The surface that this antibody Fv covers on the PerC transcriptional activator of Lonepinella koalarum is almost entirely helical, with nonpolar and aromatic side chains interspersed among charged ones.

Target sequence: MTTKKPTSIEDKARYRHWSEIASDAEKQGDYRTAAEAWNSAMHCANLKNQEWCAGRREFCERMIKRPFRG

Starting Fv: VH: QVQLVESGGGVVQPGRSLRLSCAASGFTISTYSMHWVRQAPGKGLEWVAVIYYDEDFKYYADSVKGRFTISRDNSKNTLYLQMNSLRAEDTAVYYCARIRILIYRSGSSSAIWGQGTMVTVSS VL: DIQMTQSPSTLSASVGDRVTITCRASQSVSNWLAWYQQKPGKAPKLLIYKASNLASGVPLRFSGSGSGTEFTLTISSLQPDDFATYYCQQYYSRMTFGQGTKVEIK

Modelled complex:
């Protein structure tokens, strides 16, 4: 009876998967990987979390281009 | 030293239940997402289940959903897999694992696996 | 699910040989691919993550390449310690593993 489209449970699992990868990469200073993972997290997030992921990705992209000195 | 040790495997008949345990040492299990992965004899690896640190959210492979339950007891630093309605195709070595694909380069283990516990489901 | 297919299933090689193992995905996994080494009676050990990054403590003779649907693990000069089975694993959508490649030393 169920369709093959992702369920909300699957979206919640994917979000946790990608946000863990993104957070780990960010903490290690791997901002390229973090930005990619935040982007993936955003595609399976609710509206609030989409805004959060977009902000984190933008931060990571700035760090790639202009590393913070300090 | 970080270590995972599985136990609770054995030989059981189809339709029966087993509970696997995975004792963690050297790290706090509640701060990590934890996985079960199995390997049928002579076969490759198959992911089974995950419990995320975030609210203990649980997610299962389609092959075990509805029959298996992943859980943990943080006071005992132990991960569990309750396996119900066992089938012959569930026969495998079961590994618990802390899988963090991104590697911190210095001294940290990126993926920590136990030695596995064998589950055999046969008449 | 994304199916992962490895080739060859088994290979025999001598110490010093260059060994190449290929992994193909049924659909793009971008670069979200890992390689594991597993020795008999032991749990898998992570070798490569994100297609080409060496995991901590992994010898430099191991390297990974590829993106999208085709990936390669290379051992530049096979050592006795490298006798094992190797698995690719995608982590783009859930986790799926290749069926494994057994490397036997002649």
């Amino acid at each position: 009876m169920t369709t093959k489209k992702p369920t909300s449970i699957e979206d919640k699992a994917r979000y946790r998967h990608w946000s863990e990868i993104a957070s780990d990469a960010e903490k290690q200073g791997d901002y390229r990987t973090a930005a990619e993972a935040w982007n993936s997290a955003m595609h399976c997030a609710n509206l609030k979390n989409q805004e959060w992921c977009a902000g984190r990705r933008e931060f990571c992209e700035r760090m790639i281009k202009r590393p913070f000195r300090g | 030293q970080v270590q995972l040790v599985e136990s609770g495997g054995g030989v059981v008949q189809p339709g029966r239940s087993l509970r696997l345990s995975c004792a963690a040492s050297g790290f706090t299990i509640s701060t990590y997402s934890m996985h079960w992965v199995r390997q049928a004899p002579g076969k490759g690896l198959e992911w089974v289940a995950v419990i995320y640190y975030d609210e203990d959210f649980k997610y299962y492979a389609d092959s075990v959903k509805g029959r298996f339950t992943i859980s943990r007891d943080n006071s005992k630093n132990t991960l569990y897999l309750q396996m119900n309605s066992l089938r012959a195709e569930d026969t495998a070595v079961y590994y618990c694992a802390r899988i963090r694909i991104l590697i911190y380069r210095s001294g940290s283990s990126s993926a920590i696996w136990g030695q596995g516990t064998m589950v055999t489901v046969s008449s | 699910d994304i199916q992962m297919t490895q080739s060859p299933s088994t290979l025999s090689a001598s110490v010093g040989d260059r060994v190449t193992i290929t992994c193909r995905a049924s659909q793009s996994v971008s670069n979200w691919l890992a390689w594991y080494q597993q020795k008999p009676g032991k749990a898998p050990k992570l070798l490569i993550y994100k297609a080409s990054n060496l995991a901590s403590g992994v010898p430099l003779r191991f390297s990974g390449s590829g993106s999208g649907t085709e990936f390669t693990l290379t051992i530049s000069s096979l050592q006795p310690d490298d006798f094992a089975t190797y698995y690719c694993q995608q982590y783009y959508s859930r986790m799926t593993f290749g069926q494994g490649t057994k490397v036997e030393i002649k």

Numbering runs sequentially along each chain rather than following an antibody scheme. At the outset, CDR-H2 covers target Ile9, Ala13 and Arg16, while CDR-H3 and the light chain meet around target Ile21. Target Glu10, Glu20, Asp24 and Glu36 provide acidic partners. All structures and binding changes here are computed rather than measured, and reflect how a structure prediction model rates each mutant's interface. Each mutant is compared with its parent, the best design up to that point.

## Mutant 1

Heavy-chain Tyr59 to Ile, together with light-chain Lys50 to Gln, gives a large predicted loss. In the parent, Tyr59 lies against target Ile9, Glu10 and Ala13, and Lys50 forms a salt bridge with target Glu36. The mutant cannot be placed reliably, so the missing ring and charge are only candidate causes.

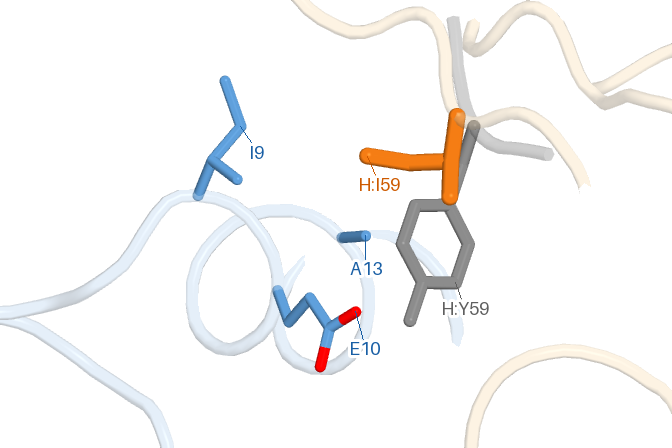
Heavy-chain Tyr59 to Ile, with the old side chain in gray, the new one in orange, and target Ile9, Glu10 and Ala13 in blue. Dashes in these pictures mark polar contacts in a single prediction; the text follows the consensus of the predictions, so the two can differ.

## Mutant 2

Pairing heavy-chain Tyr52 to Arg with light-chain Tyr92 to His is predicted to diminish binding sharply. Tyr52 rests on target Ala13 and Arg16, whereas Tyr92 only grazes target Trp18. No dependable complex emerges, though repulsion between the new arginine and target Arg16 is plausible.

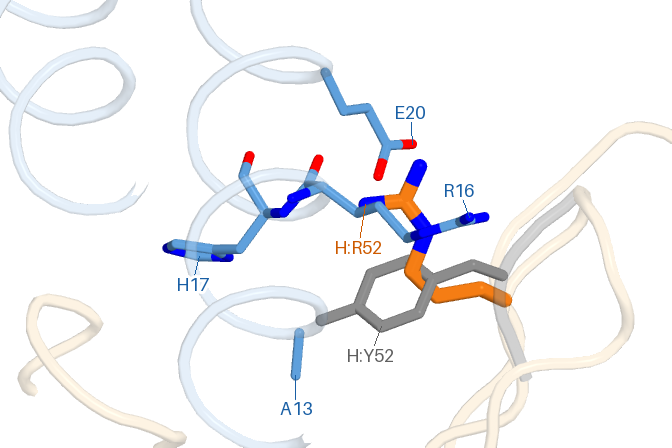
Heavy-chain Tyr52 to Arg, beside target Ala13, Arg16, His17 and Glu20.

## Mutant 3

With heavy-chain Tyr53 to Arg and Tyr59 to Arg, predicted affinity is much lower. The tyrosines contact target Glu20 and Glu10, respectively. Arginine might seem suited to both, yet the binding geometry becomes uncertain, suggesting that complementary charge cannot replace at least one of the rings.

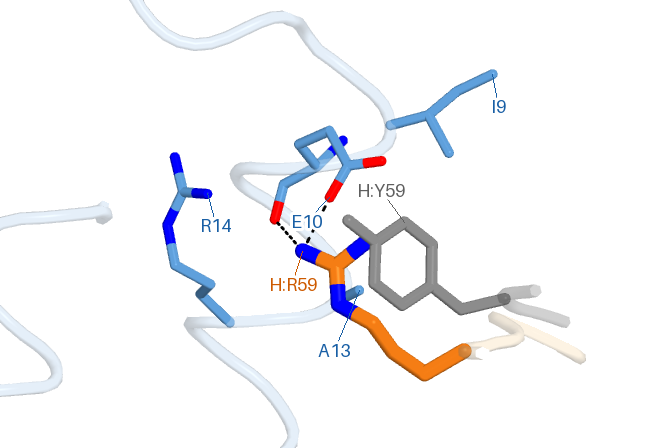
Heavy-chain Tyr59 to Arg, near target Ile9, Glu10, Ala13 and Arg14.

## Mutant 4

Heavy-chain Tyr53 to Met and Leu102 to Pro are together expected to reduce affinity greatly. Tyr53 meets target Glu20, and Leu102 nestles against target Ile21, Ala25 and Thr33. Proline could remove that packing and distort CDR-H3, but the modelled complex is too uncertain to confirm this.

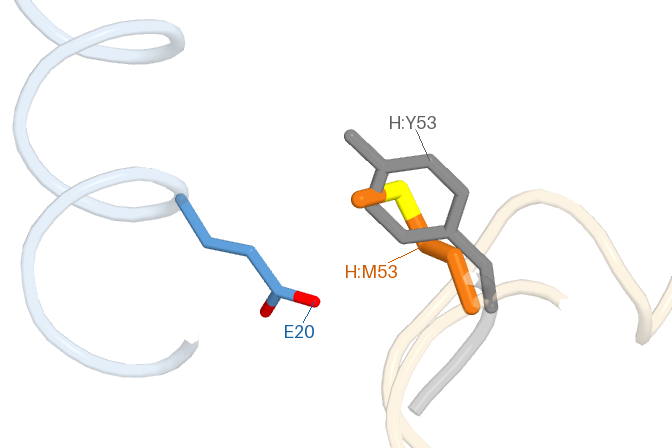
Heavy-chain Tyr53 to Met, overlaid on the parent's pose beside target Glu20.

## Mutant 5

Heavy-chain Tyr32 to Arg, together with light-chain Tyr92 to Asn, gives a predicted gain. Tyr32 has no stable partner, whereas Arg32 forms a salt bridge with target Asp24, despite the nearby positive charge of target Lys27. Position 92 only brushes target Trp18 before and after, and heavy-chain Tyr53 loses contact with target Glu20. The salt bridge is a plausible contributor, though neither edit is tested alone. Both pass into the new parent.

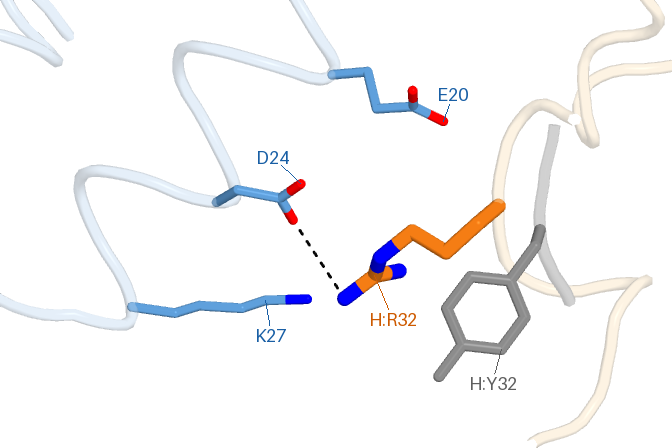
Heavy-chain Tyr32 to Arg, with target Glu20, Asp24 and Lys27.

## Mutant 6

After heavy-chain Ser33 to Ile and Tyr104 to Phe, predicted binding is greatly reduced. Ser33 hydrogen-bonds to target Glu20 through both side chain and backbone, while Tyr104 scarcely reaches target Gln28. Isoleucine adds bulk and lacks the hydroxyl, which may explain why no convincing bound arrangement is found.

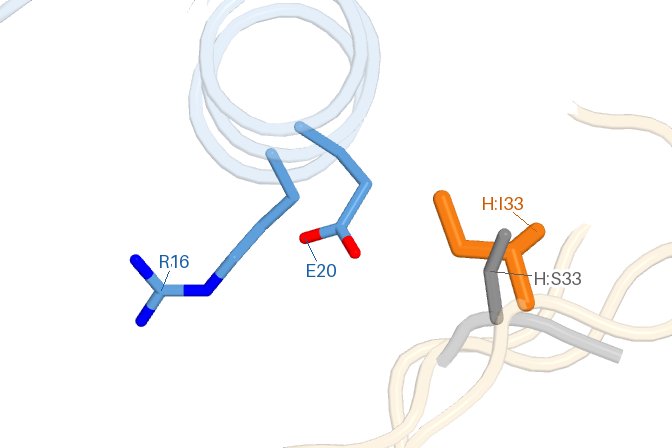
Heavy-chain Ser33 to Ile, near target Arg16 and Glu20.

## Mutant 7

Combining heavy-chain Ile103 to Asn with light-chain Tyr91 to Ser is predicted to boost binding. Position 103 lets go of target Gln28, and position 91 gives up target Ile21 while keeping its backbone hydrogen bond to target His17. Elsewhere, heavy-chain Ile101 gains contact with that histidine and light-chain Trp32 parts from target Glu36. These mostly lost contacts do not readily explain the result. This mutant becomes the parent.

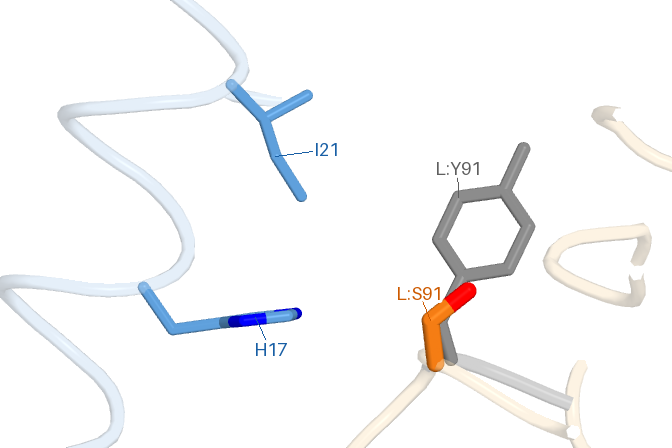
Light-chain Tyr91 to Ser, beside target His17 and Ile21.

## Mutant 8

With heavy-chain Tyr52 to Met and light-chain Ser91 to Gly, predicted affinity is lower. Met52 still covers target Ala13, Arg16 and His17, and Gly91 retains the backbone hydrogen bond. Target Glu20 trades packing against heavy-chain Arg32 for a salt bridge with heavy-chain Arg100. The contacts offer no clear cause, although both new residues are more flexible than those they replace.

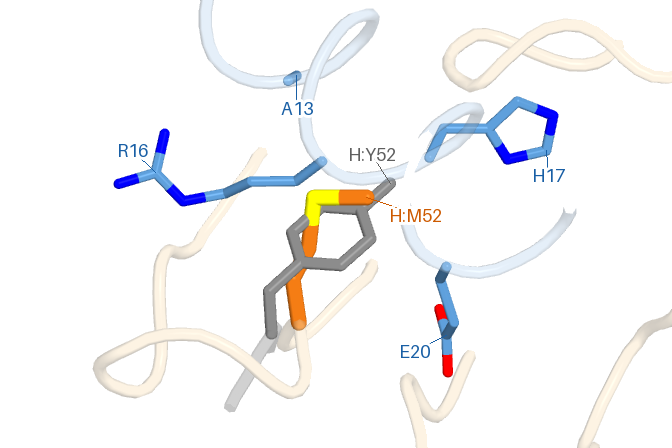
Heavy-chain Tyr52 to Met, with target Ala13, Arg16, His17 and Glu20.

## Mutant 9

Heavy-chain Tyr52 to Leu and Leu102 to His bring a large predicted loss. The first edit takes a ring away from target Ala13, Arg16 and His17. The second puts a polar ring where leucine meets target Ile21, Ala25 and Thr33. Either could spoil the fit, and the new contacts cannot be assigned with confidence.

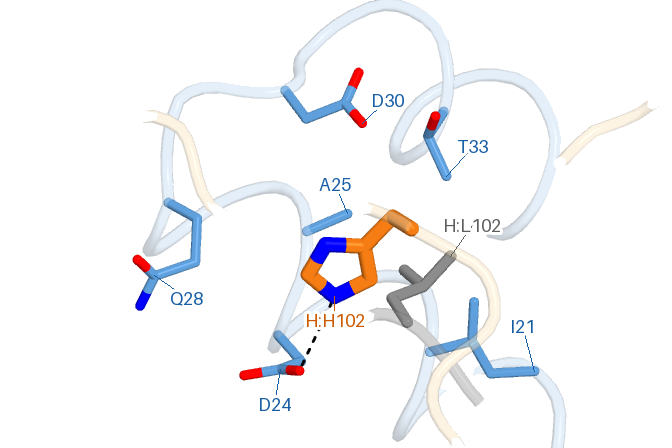
Heavy-chain Leu102 to His, among target Ile21, Asp24, Ala25, Gln28, Asp30 and Thr33.

## Mutant 10

Heavy-chain Tyr59 to Arg, now with heavy-chain Ile101 to Leu, is expected to reduce affinity substantially. Arg59 keeps contact with target Ile9 and Ala13 and makes a salt bridge with target Glu10. Leu101, however, loses the hold of isoleucine on target His17 and Ile21, and heavy-chain Arg32 slips off target Glu20. The added salt bridge apparently cannot offset the altered packing.

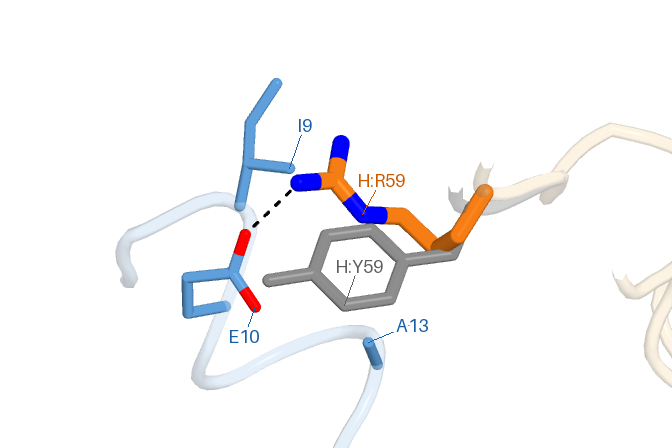
Heavy-chain Tyr59 to Arg, beside target Ile9, Glu10 and Ala13.

## Mutant 11

For heavy-chain Tyr52 to Glu plus light-chain Lys50 to Thr, predicted binding is severely reduced. Glutamate could in principle pair with target Arg16, but it sacrifices the broad face of tyrosine, and threonine cannot keep the salt bridge to target Glu36. The model yields no trustworthy placement to separate these effects.

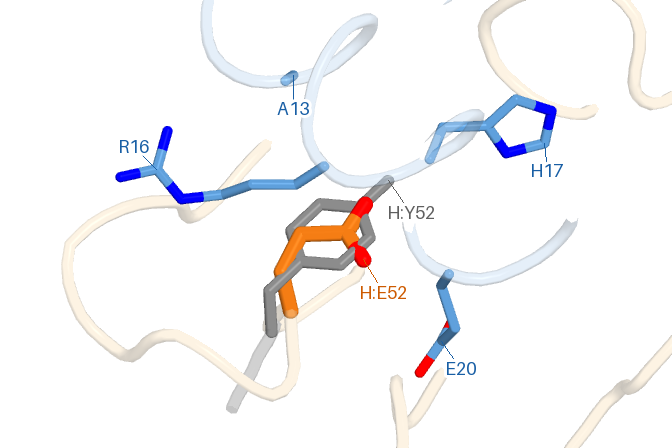
Heavy-chain Tyr52 to Glu, superimposed on the parent's pose near target Ala13, Arg16, His17 and Glu20.

## Mutant 12

Light-chain Trp32 to Tyr and Ser93 to Gly are predicted to diminish binding markedly. Trp32 spans target Trp18 and Ile21, while Ser93 makes only glancing contact with target His17. The mutant's orientation is unresolved; a smaller ring may cover the patch poorly, or glycine may loosen CDR-L3.

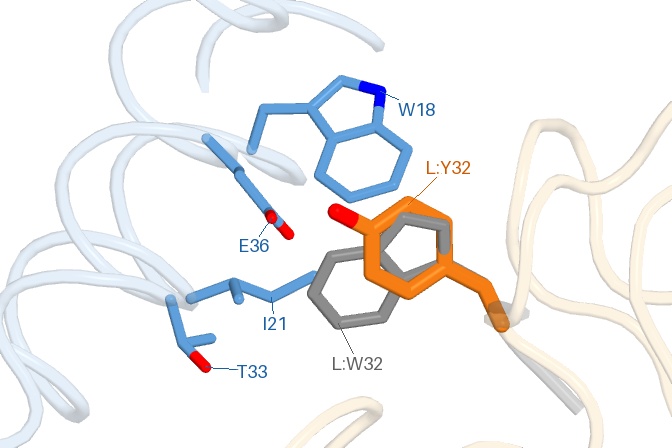
Light-chain Trp32 to Tyr, with target Trp18, Ile21, Thr33 and Glu36.

## Mutant 13

With heavy-chain Ile101 to Phe and light-chain Arg94 to Leu, predicted affinity is higher. Phe101 presents a larger, aromatic surface to the same target His17 and Ile21. Arg94, initially paired with target Glu10, has no lasting contact in the parent, whereas Leu94 settles against target Ala13, Arg14 and His17. Light-chain Ser93 also gains a hydrogen bond to target Arg14, and light-chain Trp32 reaches target Thr33. Fuller packing around the histidine probably helps, and both edits are carried forward.

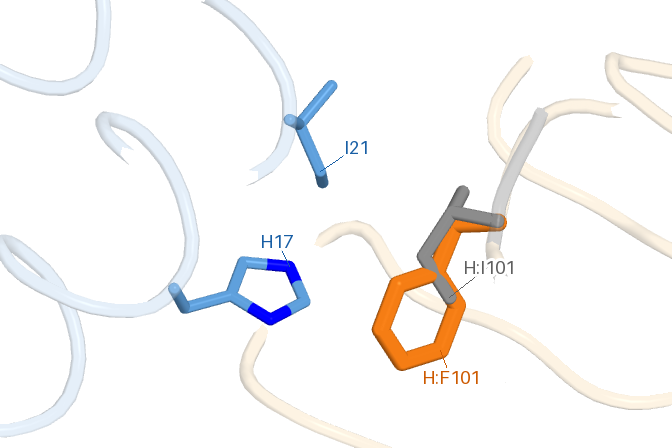
Heavy-chain Ile101 to Phe, beside target His17 and Ile21.

## Mutant 14

Heavy-chain Tyr104 to Ser and light-chain Asn92 to Tyr leave predicted binding essentially unchanged. Serine abandons the contacts that Tyr104 now makes with target Ala25, Gln28 and Asp30, while Tyr92 gains packing and a backbone hydrogen bond with target Trp18. Heavy-chain Asn103 and Arg105 take up target Gln28, but heavy-chain Arg100 loses its salt bridge to target Asp24. These shifts may cancel, and the parent is retained.

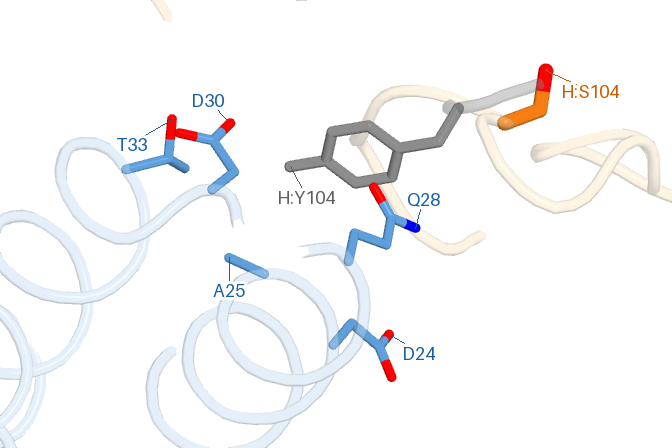
Heavy-chain Tyr104 to Ser, near target Asp24, Ala25, Gln28, Asp30 and Thr33.

## Mutant 15

After heavy-chain Tyr104 to Asn and Ser106 to Lys, predicted affinity is about the same. Asn104 only skims target Gln28, and Lys106 loses the marginal contact that serine has there. Salt bridges from heavy-chain Arg100 and light-chain Lys50 also lapse, while heavy-chain Leu102 picks up target Asp24. Tyr104 again appears dispensable, but neither edit is kept.

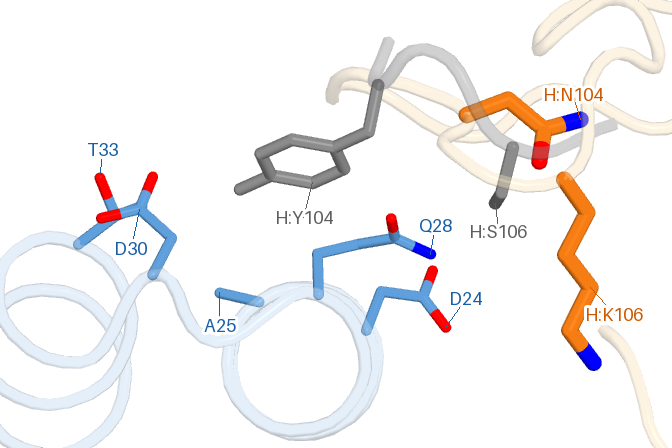
Heavy-chain Tyr104 to Asn and Ser106 to Lys, with target Asp24, Ala25, Gln28, Asp30 and Thr33.

## Mutant 16

Heavy-chain Tyr52 to His and Phe101 to Asp produce a large predicted loss. Both parent rings contact target His17, and Phe101 also covers target Ile21. Burying a carboxylate there would probably be costly, although without a credible bound structure the role of each edit remains open.

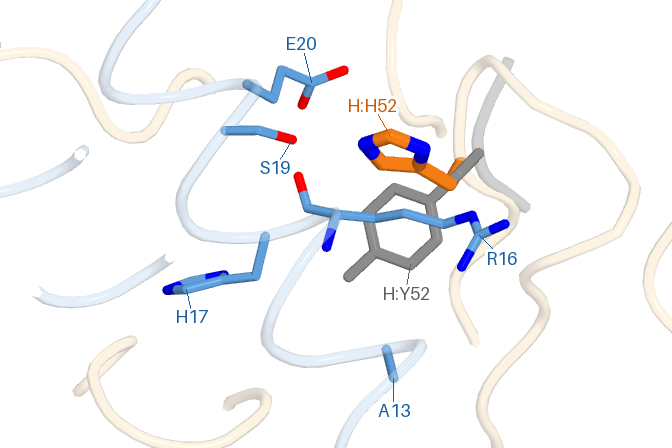
Heavy-chain Tyr52 to His, overlaid on the parent's pose with target Ala13, Arg16, His17, Ser19 and Glu20.

## Mutant 17

Heavy-chain Arg32 to Tyr and Phe101 to Leu are expected to reduce affinity. Tyr32 forfeits the salt bridge to target Asp24 and the packing against target Glu20, and Leu101 keeps target Ile21 but not His17. Heavy-chain Tyr52 also loses that histidine, and heavy-chain Ser33 loses its backbone hydrogen bond to target Glu20. Both polar and packing losses may contribute, and the parent stands.

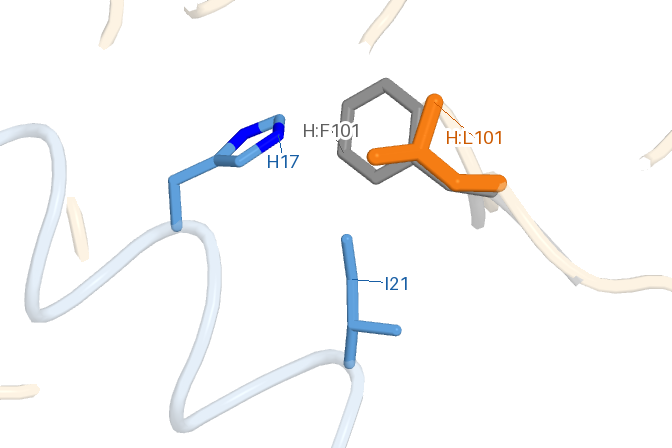
Heavy-chain Phe101 to Leu, beside target His17 and Ile21.

## The resulting interface

Mutant 13 is the best design overall, with a confidently modelled interface and a large predicted gain over the start. It carries heavy-chain Arg32, Phe101 and Asn103, and light-chain Ser91, Asn92 and Leu94.

Final Fv: VH: QVQLVESGGGVVQPGRSLRLSCAASGFTISTRSMHWVRQAPGKGLEWVAVIYYDEDFKYYADSVKGRFTISRDNSKNTLYLQMNSLRAEDTAVYYCARIRFLNYRSGSSSAIWGQGTMVTVSS VL: DIQMTQSPSTLSASVGDRVTITCRASQSVSNWLAWYQQKPGKAPKLLIYKASNLASGVPLRFSGSGSGTEFTLTISSLQPDDFATYYCQQSNSLMTFGQGTKVEIK

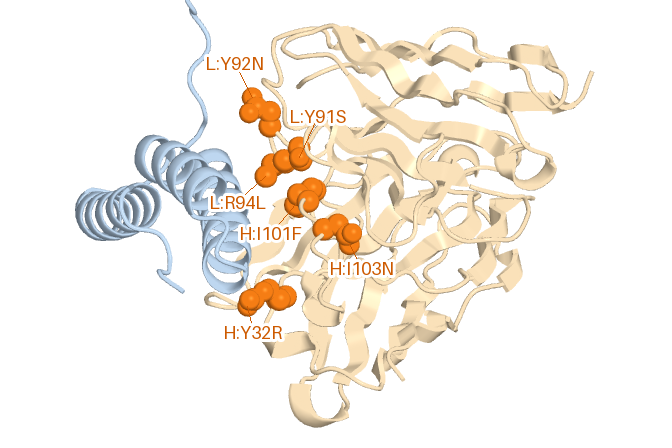
The final complex, with the target in pale blue, the binder in pale orange, and side chains that differ from the start as orange spheres.

Because the edits come in pairs, preferences at single positions are inferences. The predictions favor aromatic and nonpolar coverage of target Ile9, Ala13, His17, Trp18 and Ile21. This comes from rings at heavy-chain positions 52, 57, 59 and 101, tryptophan at light-chain 32, and leucines at heavy-chain 102 and light-chain 94. Around this core, they favor heavy-chain Arg32 opposite target Asp24 and a small hydrogen-bond donor, heavy-chain Ser33, at target Glu20. Heavy-chain Asp54 and Glu55, which are never varied, pair with target Arg16, and light-chain Lys50 pairs with target Glu36. Serine suffices at light-chain 91, where the contact is a backbone hydrogen bond, and heavy-chain 104 tolerates smaller polar residues.

The predictions disfavor mutants that replace heavy-chain Tyr52, Tyr59 or Leu102, or light-chain Trp32 or Lys50, as well as those with isoleucine at heavy-chain 33 or leucine or aspartate at heavy-chain 101. On this surface, they favor adding a complementary charge at an unengaged position over exchanging a well-packed ring for one.